The site on dihydroneopterin aldolase, an enzyme of folate biosynthesis, poses a problem of mixed charge. Acidic residues (E58, E61, E64, D67, D69, E102) sit among basic ones (R56, R74, R101, R133), with small patches of nonpolar surface at A73, P104, A105 and L137 between them. A binder has to answer each charge with its opposite and still bury enough greasy surface to hold on.

The binder is an antibody Fv, with a heavy chain (HC) and a light chain (LC), each numbered sequentially from its own first residue. Structures and effects on binding alike were computed, read from a structure prediction model's scoring of the interface; nothing was measured.

Target sequence: MKPFDEPFAAIDGPRLRGRGWSVFVDELKVPARVGIHAHEHEAPQPIVIDARLEYRCEPSEQGEWIDYDGYCARIASYLAHKPHTRLLETLVADIAALSFREWPALESLTLSVHKPKIRPGTKRVGVSLDWTRGDYLRWTGAAGQI

Starting binder, HC then LC: VH: QVQLQQSGADLVRPGASVKLSCTASGFTITSFLIHWVKQRPEQGLEWIGRISPIEGFIKYAPKFQDKATLTADTSSNTAYLQLSSLTSEDTAVYYCGRNFLISSWGQGTTLTVSS VL: DIVMTQSQKLMSTSVGDRVSITCKASQIVGTLLAWYQQKPGQSPKPLIYLASKRHTGVPDRFTGSGSGTDFTLTINNVQSDDLADYFCLQNLDLPNTFGAGTKLELK

In the starting model, HC R50 and R98 formed salt bridges with target E102 and E64, HC E55 paired with R133, and LC K53 paired with D69. HC L33, I54 and F100 and LC L32, L50 and L92 supplied most of the nonpolar contact. This was the first baseline.

### HC R98K with LC K53N

As a result of HC R98K and LC K53N, predicted affinity toward the target was lost, by a large margin. In the baseline, R98 in CDR-H3 formed a salt bridge with target E64, and K53 in CDR-L2 formed one with D69. The mutant could not be placed reliably on the target, so its new contacts can't be read. K98 kept the positive charge but N53 did not, and the missing charge opposite D69 may have contributed. The baseline stayed.

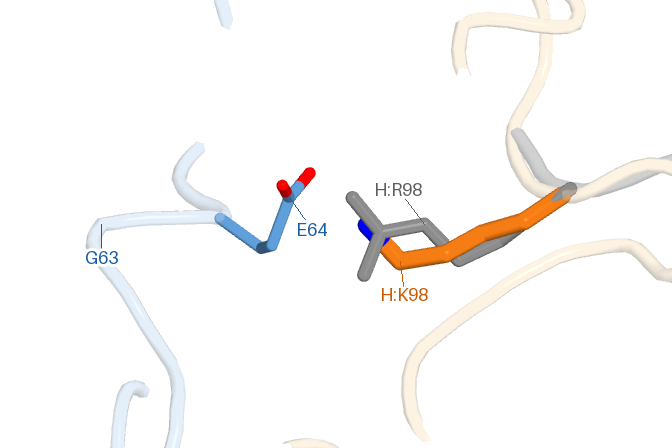
HC R98K near target residues G63 and E64, with the old side chain in gray, the new one in orange and the target in blue. Dashes in these pictures mark polar contacts in a single prediction; the text counts only contacts that most of the models share.

### HC R98I with LC L50F

Under HC R98I and LC L50F, the predicted affinity of the binder moved sharply downward. R98 again gave up its salt bridge with target E64, this time to an uncharged side chain. L50, in CDR-L2, had rested against D69 and G70, and phenylalanine is bulkier. The model gave no trustworthy placement for this mutant either. Isoleucine cannot pair with E64, which probably hurt, but the two mutations were not separated. The baseline was kept.

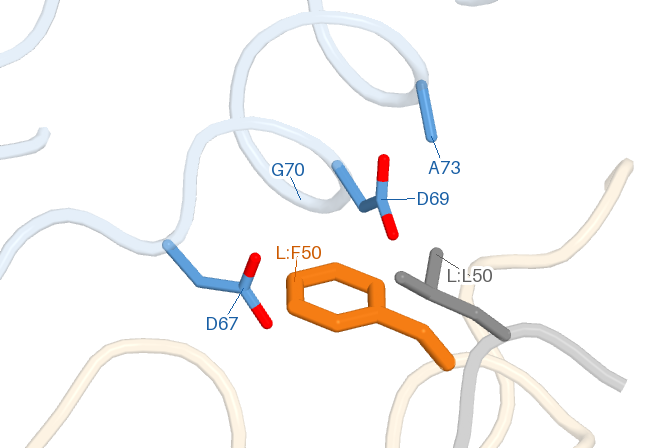
LC L50F near target residues D67, D69, G70 and A73.

### HC F100S with LC Y49Q

The mutant with HC F100S and LC Y49Q was built from the baseline. Toward the target, it was predicted to be the weaker binder, by a clear margin. F100, in CDR-H3, had lain against target R74 and W103, while Y49, a light-chain framework residue, only grazed D67. The predicted pose was too uncertain to show what replaced those contacts. Serine is too small and polar to restore the aromatic surface beside W103, a likely part of the loss. The baseline did not change.

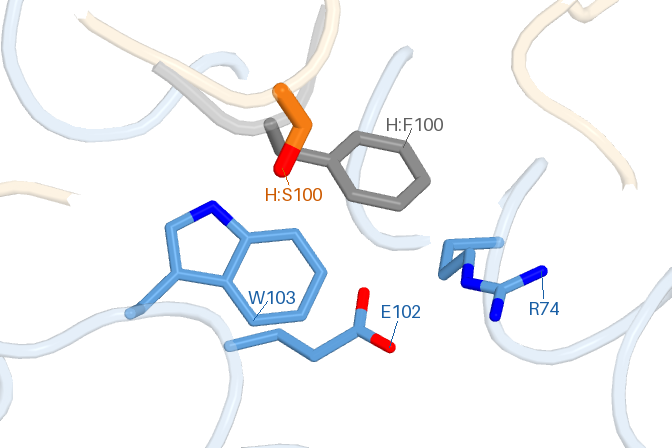
HC F100S near target residues R74, E102 and W103.

### HC S31D with HC L33F

In this binder, HC S31D together with HC L33F was predicted to reduce binding greatly. Both positions are in CDR-H1. S31 had made only marginal contact with target E58, P104 and A105, whereas L33 sat firmly against E102 and P104. No dependable arrangement emerged for the mutant. D31 would bring a negative charge toward the acidic E58, a plausible source of repulsion, though L33F could equally be to blame. The mutant was dropped.

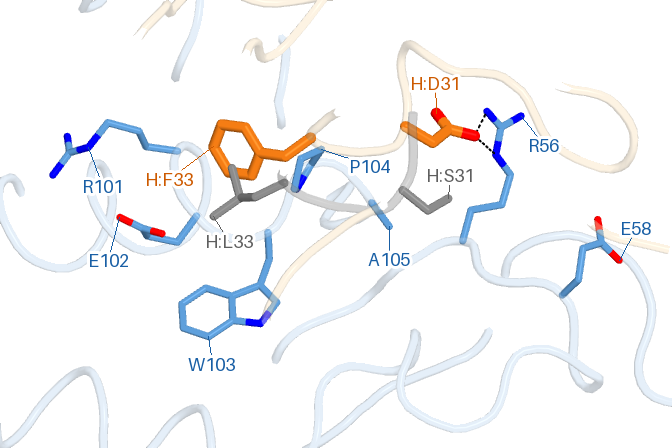
HC L33F and S31D near target residues R56, E58, R101, E102, W103, P104 and A105.

### HC F57N with HC N99A

Carrying HC F57N and HC N99A, the modelled complex appeared about as stable as the baseline. F57, in CDR-H2, had covered target R101, and N57 only brushed it. N99, in CDR-H3, had hydrogen-bonded to E64, and A99 merely touched it. The salt bridge between HC R50 and E102 also disappeared, while the backbone of HC Q1 gained a hydrogen bond to Q62. That new bond may have offset some of the losses, but the contacts do not fully account for so even a result. With no gain, the baseline stayed.

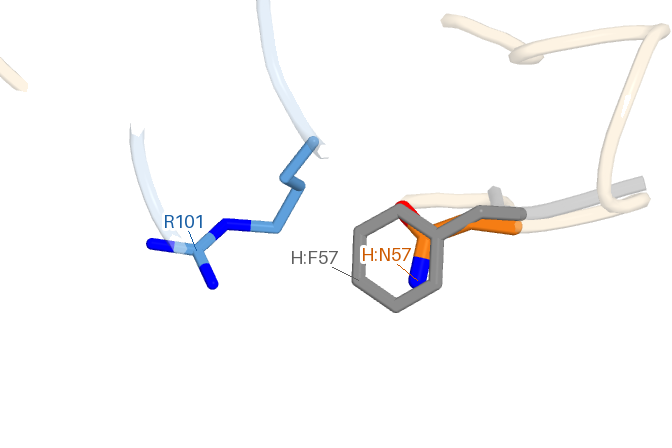
HC F57N near target residue R101.

### HC L33M with HC S52T

The next mutant was the baseline carrying HC L33M and HC S52T, and it was predicted to underperform the baseline badly in binding the target. L33 in CDR-H1 had been packed against target E102 and P104; S52 in CDR-H2 lay at the edge of R101 and P104. The mutant lost its well-defined placement. Both replacements are modest in chemistry but change side-chain shape, which suggests a close fit near P104. Which mutation mattered more is unknown, and neither was carried forward.

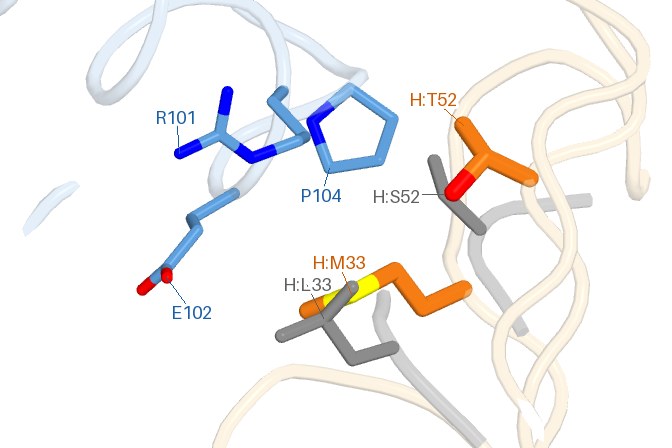
HC L33M and S52T near target residues R101, E102 and P104.

### LC T31E with LC L50T

As a result of LC T31E and LC L50T, affinity toward the target was predicted to be lost, again heavily. T31, in CDR-L1, had been a slight contact to target A73, and L50 had its nonpolar side chain against D69 and G70. The mutant's own placement was unreliable. E31 adds a negative charge on a side of the interface that already holds D67 and D69, so repulsion is a reasonable suspicion. The baseline remained in place.

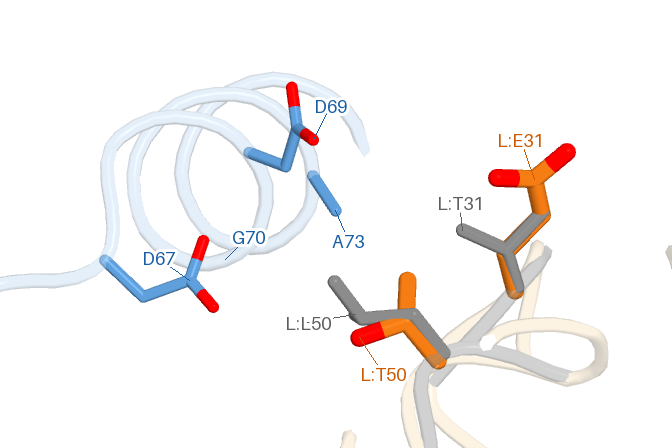
LC L50T and T31E near target residues D67, D69, G70 and A73, with the mutant laid onto the earlier design's pose.

### LC T31V with LC L50R

Under LC T31V and LC L50R, the binder's affinity was predicted to move far downward. The same two positions were changed, now to a nonpolar side chain facing target A73 and a positive one facing D69 and G70. Again no credible pose came out. R50 has the right charge for D69, so charge alone evidently did not make up for the lost leucine, if position 50 was the cause. The baseline held.

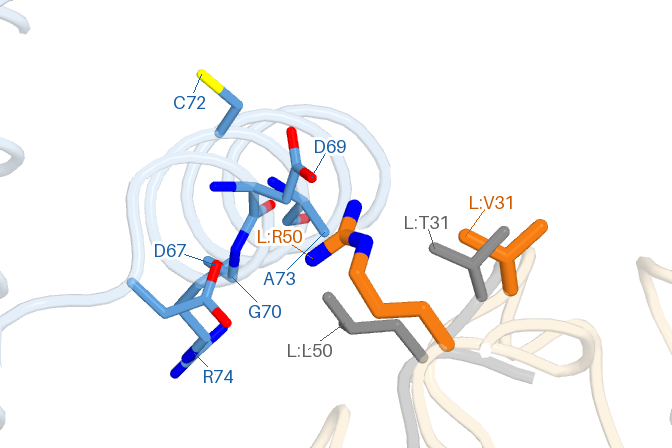
LC L50R and T31V near target residues D67, D69, G70, C72, A73 and R74, with the mutant laid onto the earlier design's pose.

### HC S31F with LC K53H

The mutant with HC S31F and LC K53H was built from the baseline. Toward the target, it was the weaker binder by prediction, by a clear margin. S31 had been a glancing contact near target E58, P104 and A105, and K53 held the salt bridge with D69. The new interface was not defined well enough to interpret. Histidine is less dependably charged than lysine, so a weaker answer to D69 may be part of the explanation. The mutant was set aside.

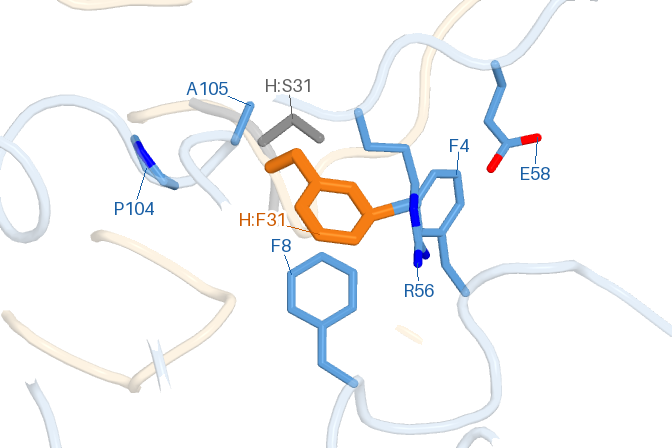
HC S31F near target residues F4, F8, R56, E58, P104 and A105.

### HC S31R with HC E55D

In this binder, HC S31R together with HC E55D was predicted to boost binding, by a clear margin. S31 had barely met the target; R31 formed a salt bridge with target E61, used its side chain to hydrogen-bond to the backbone of R56, and lay against E61 and A105. In CDR-H2, E55 had paired with R133 and rested on L137, but the shorter D55 only skimmed R133, Y136 and L137. The new positive charge beside E61 probably outweighed what position 55 gave up. This mutant became the baseline.

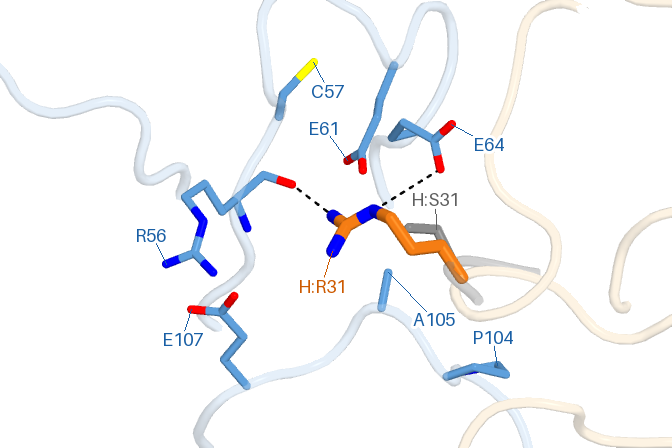
HC S31R near target residues R56, C57, E61, E64, P104, A105 and E107.

### HC F27H with HC I54Y

Carrying HC F27H and HC I54Y, the complex with the target appeared, in the model, far less stable than the baseline. F27, in CDR-H1, had no lasting contact with the target. I54, in CDR-H2, packed against target P104 and R133. The mutant settled into no dependable pose. Tyrosine is larger than isoleucine and carries a polar hydroxyl, so it may have fitted poorly beside P104, though F27H could also have disturbed the loop. The baseline stayed.

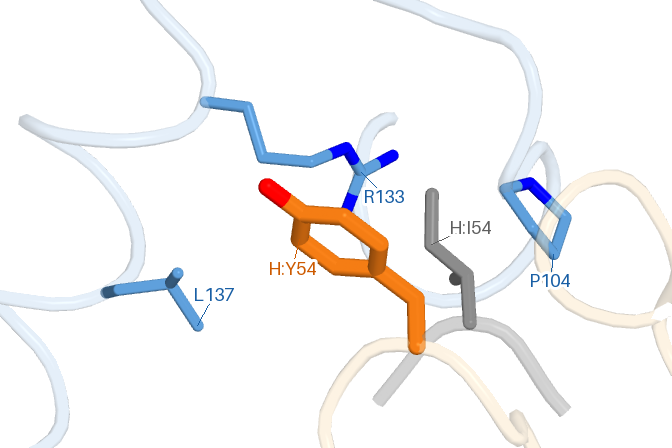
HC I54Y near target residues P104, R133 and L137.

### HC T28I with LC L92S

Next came the baseline carrying HC T28I and LC L92S, which was predicted to outperform it by a wide margin in binding the target. In CDR-H1, T28 and I28 alike did little more than graze target E61. In CDR-L3, L92 had packed against S77, whereas S92 made a hydrogen bond to R74 through its own backbone. A small polar residue may suit the polar S77 better than leucine did, but these contacts do not explain so large a gain. Both mutations entered the baseline.

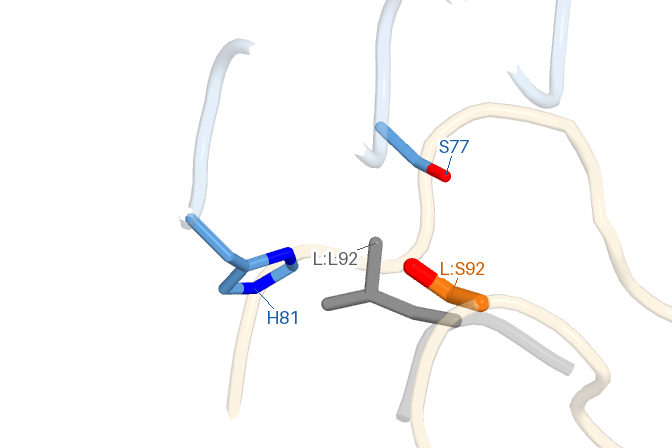
LC L92S near target residues S77 and H81.

### HC I28S with HC S52A and LC L94P

As a result of HC I28S, HC S52A and LC L94P, affinity toward the target was predicted to be gained, by a clear margin. S28 still only grazed target E61, and A52 kept the same light contact with R101 and P104 that S52 had. P94, in CDR-L3, now touched R74, where L94 had reached nothing steadily. HC D55 also came to rest on L137. Proline is rigid and might steady its loop, but the contact changes are too small to assign the gain. This mutant became the baseline.

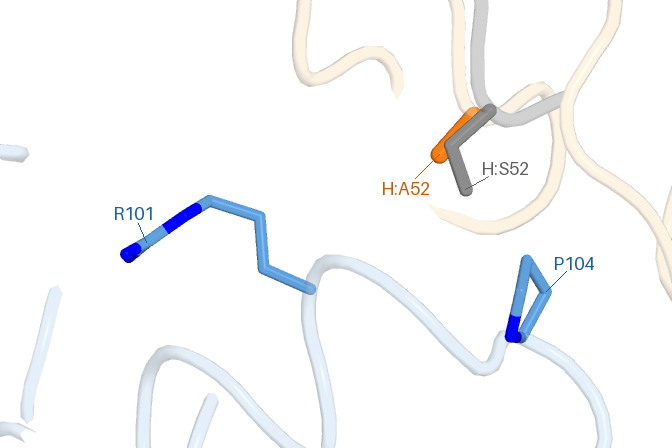
HC S52A near target residues R101 and P104.

### HC L33S with HC I54F and HC R98T

Under HC L33S, HC I54F and HC R98T, the binder's predicted affinity moved steeply downward. L33 had packed against target E102 and P104, and S33 scarcely met them. F54 kept I54's contact with R133 but lost P104. R98, whose side chain had been hydrogen-bonded to the backbone of Q62, gave way to a T98 with no lasting contact. The binder shifted on the target: HC R31 lost its salt bridge with E61 and LC I28 its backbone hydrogen bond to H81, while HC F100 gained G70 and LC S92 a hydrogen bond to S77. Losing nonpolar surface at P104 probably contributed. The baseline was unchanged.

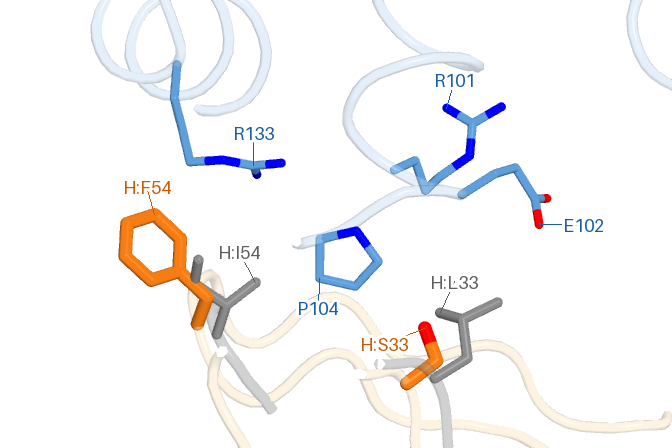
HC I54F and L33S near target residues R101, E102, P104 and R133.

### The final design

The best design overall was the mutant that brought in HC I28S, HC S52A and LC L94P. Relative to the start it carries HC T28S, S31R, S52A and E55D, and LC L92S and L94P, and it is predicted to bind far better.

Final binder, HC then LC: VH: QVQLQQSGADLVRPGASVKLSCTASGFSITRFLIHWVKQRPEQGLEWIGRIAPIDGFIKYAPKFQDKATLTADTSSNTAYLQLSSLTSEDTAVYYCGRNFLISSWGQGTTLTVSS VL: DIVMTQSQKLMSTSVGDRVSITCKASQIVGTLLAWYQQKPGQSPKPLIYLASKRHTGVPDRFTGSGSGTDFTLTINNVQSDDLADYFCLQNSDPPNTFGAGTKLELK

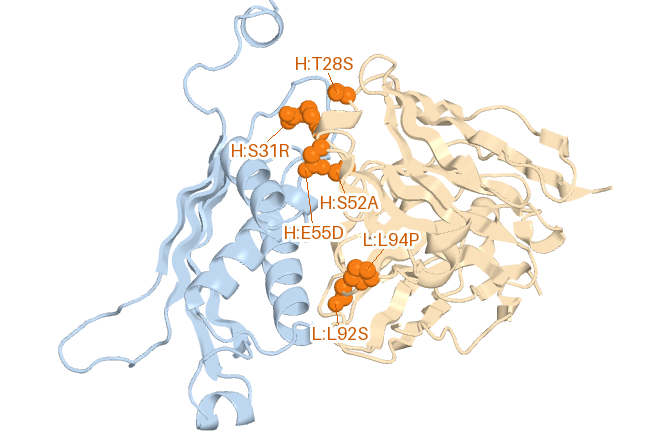
The whole final complex, with the target in pale blue, the binder in pale orange, and the side chains that differ from the start as orange spheres.

### What this target wants from a binder

The predictions favor a positive side chain at HC 31, within reach of E61 and the backbone of R56. Arginine there came with a gain, while aspartate and phenylalanine came with losses, always alongside a second mutation. They also favor keeping HC R98 and LC K53: every replacement tried at either one accompanied a loss, including lysine for R98.

For nonpolar contact, the predictions favor leucine at HC 33 and LC 50, isoleucine at HC 54 and an aromatic at HC 100. Larger, smaller and more polar substitutes at these positions all fell in weaker mutants, though never alone. HC 52 seems to want a small residue, since alanine appeared in a gain and threonine in a loss.

Serine at LC 92 and proline at LC 94 look favorable, and aspartate at HC 55 looks acceptable, pairing with R133 in the final model. HC F57 and N99 appear more forgiving, at least when changed together. The things to avoid are added negative charge near E58 or D69, and reshaping the side chains around P104. Because mutations always came in groups, testing them singly would be the natural next step.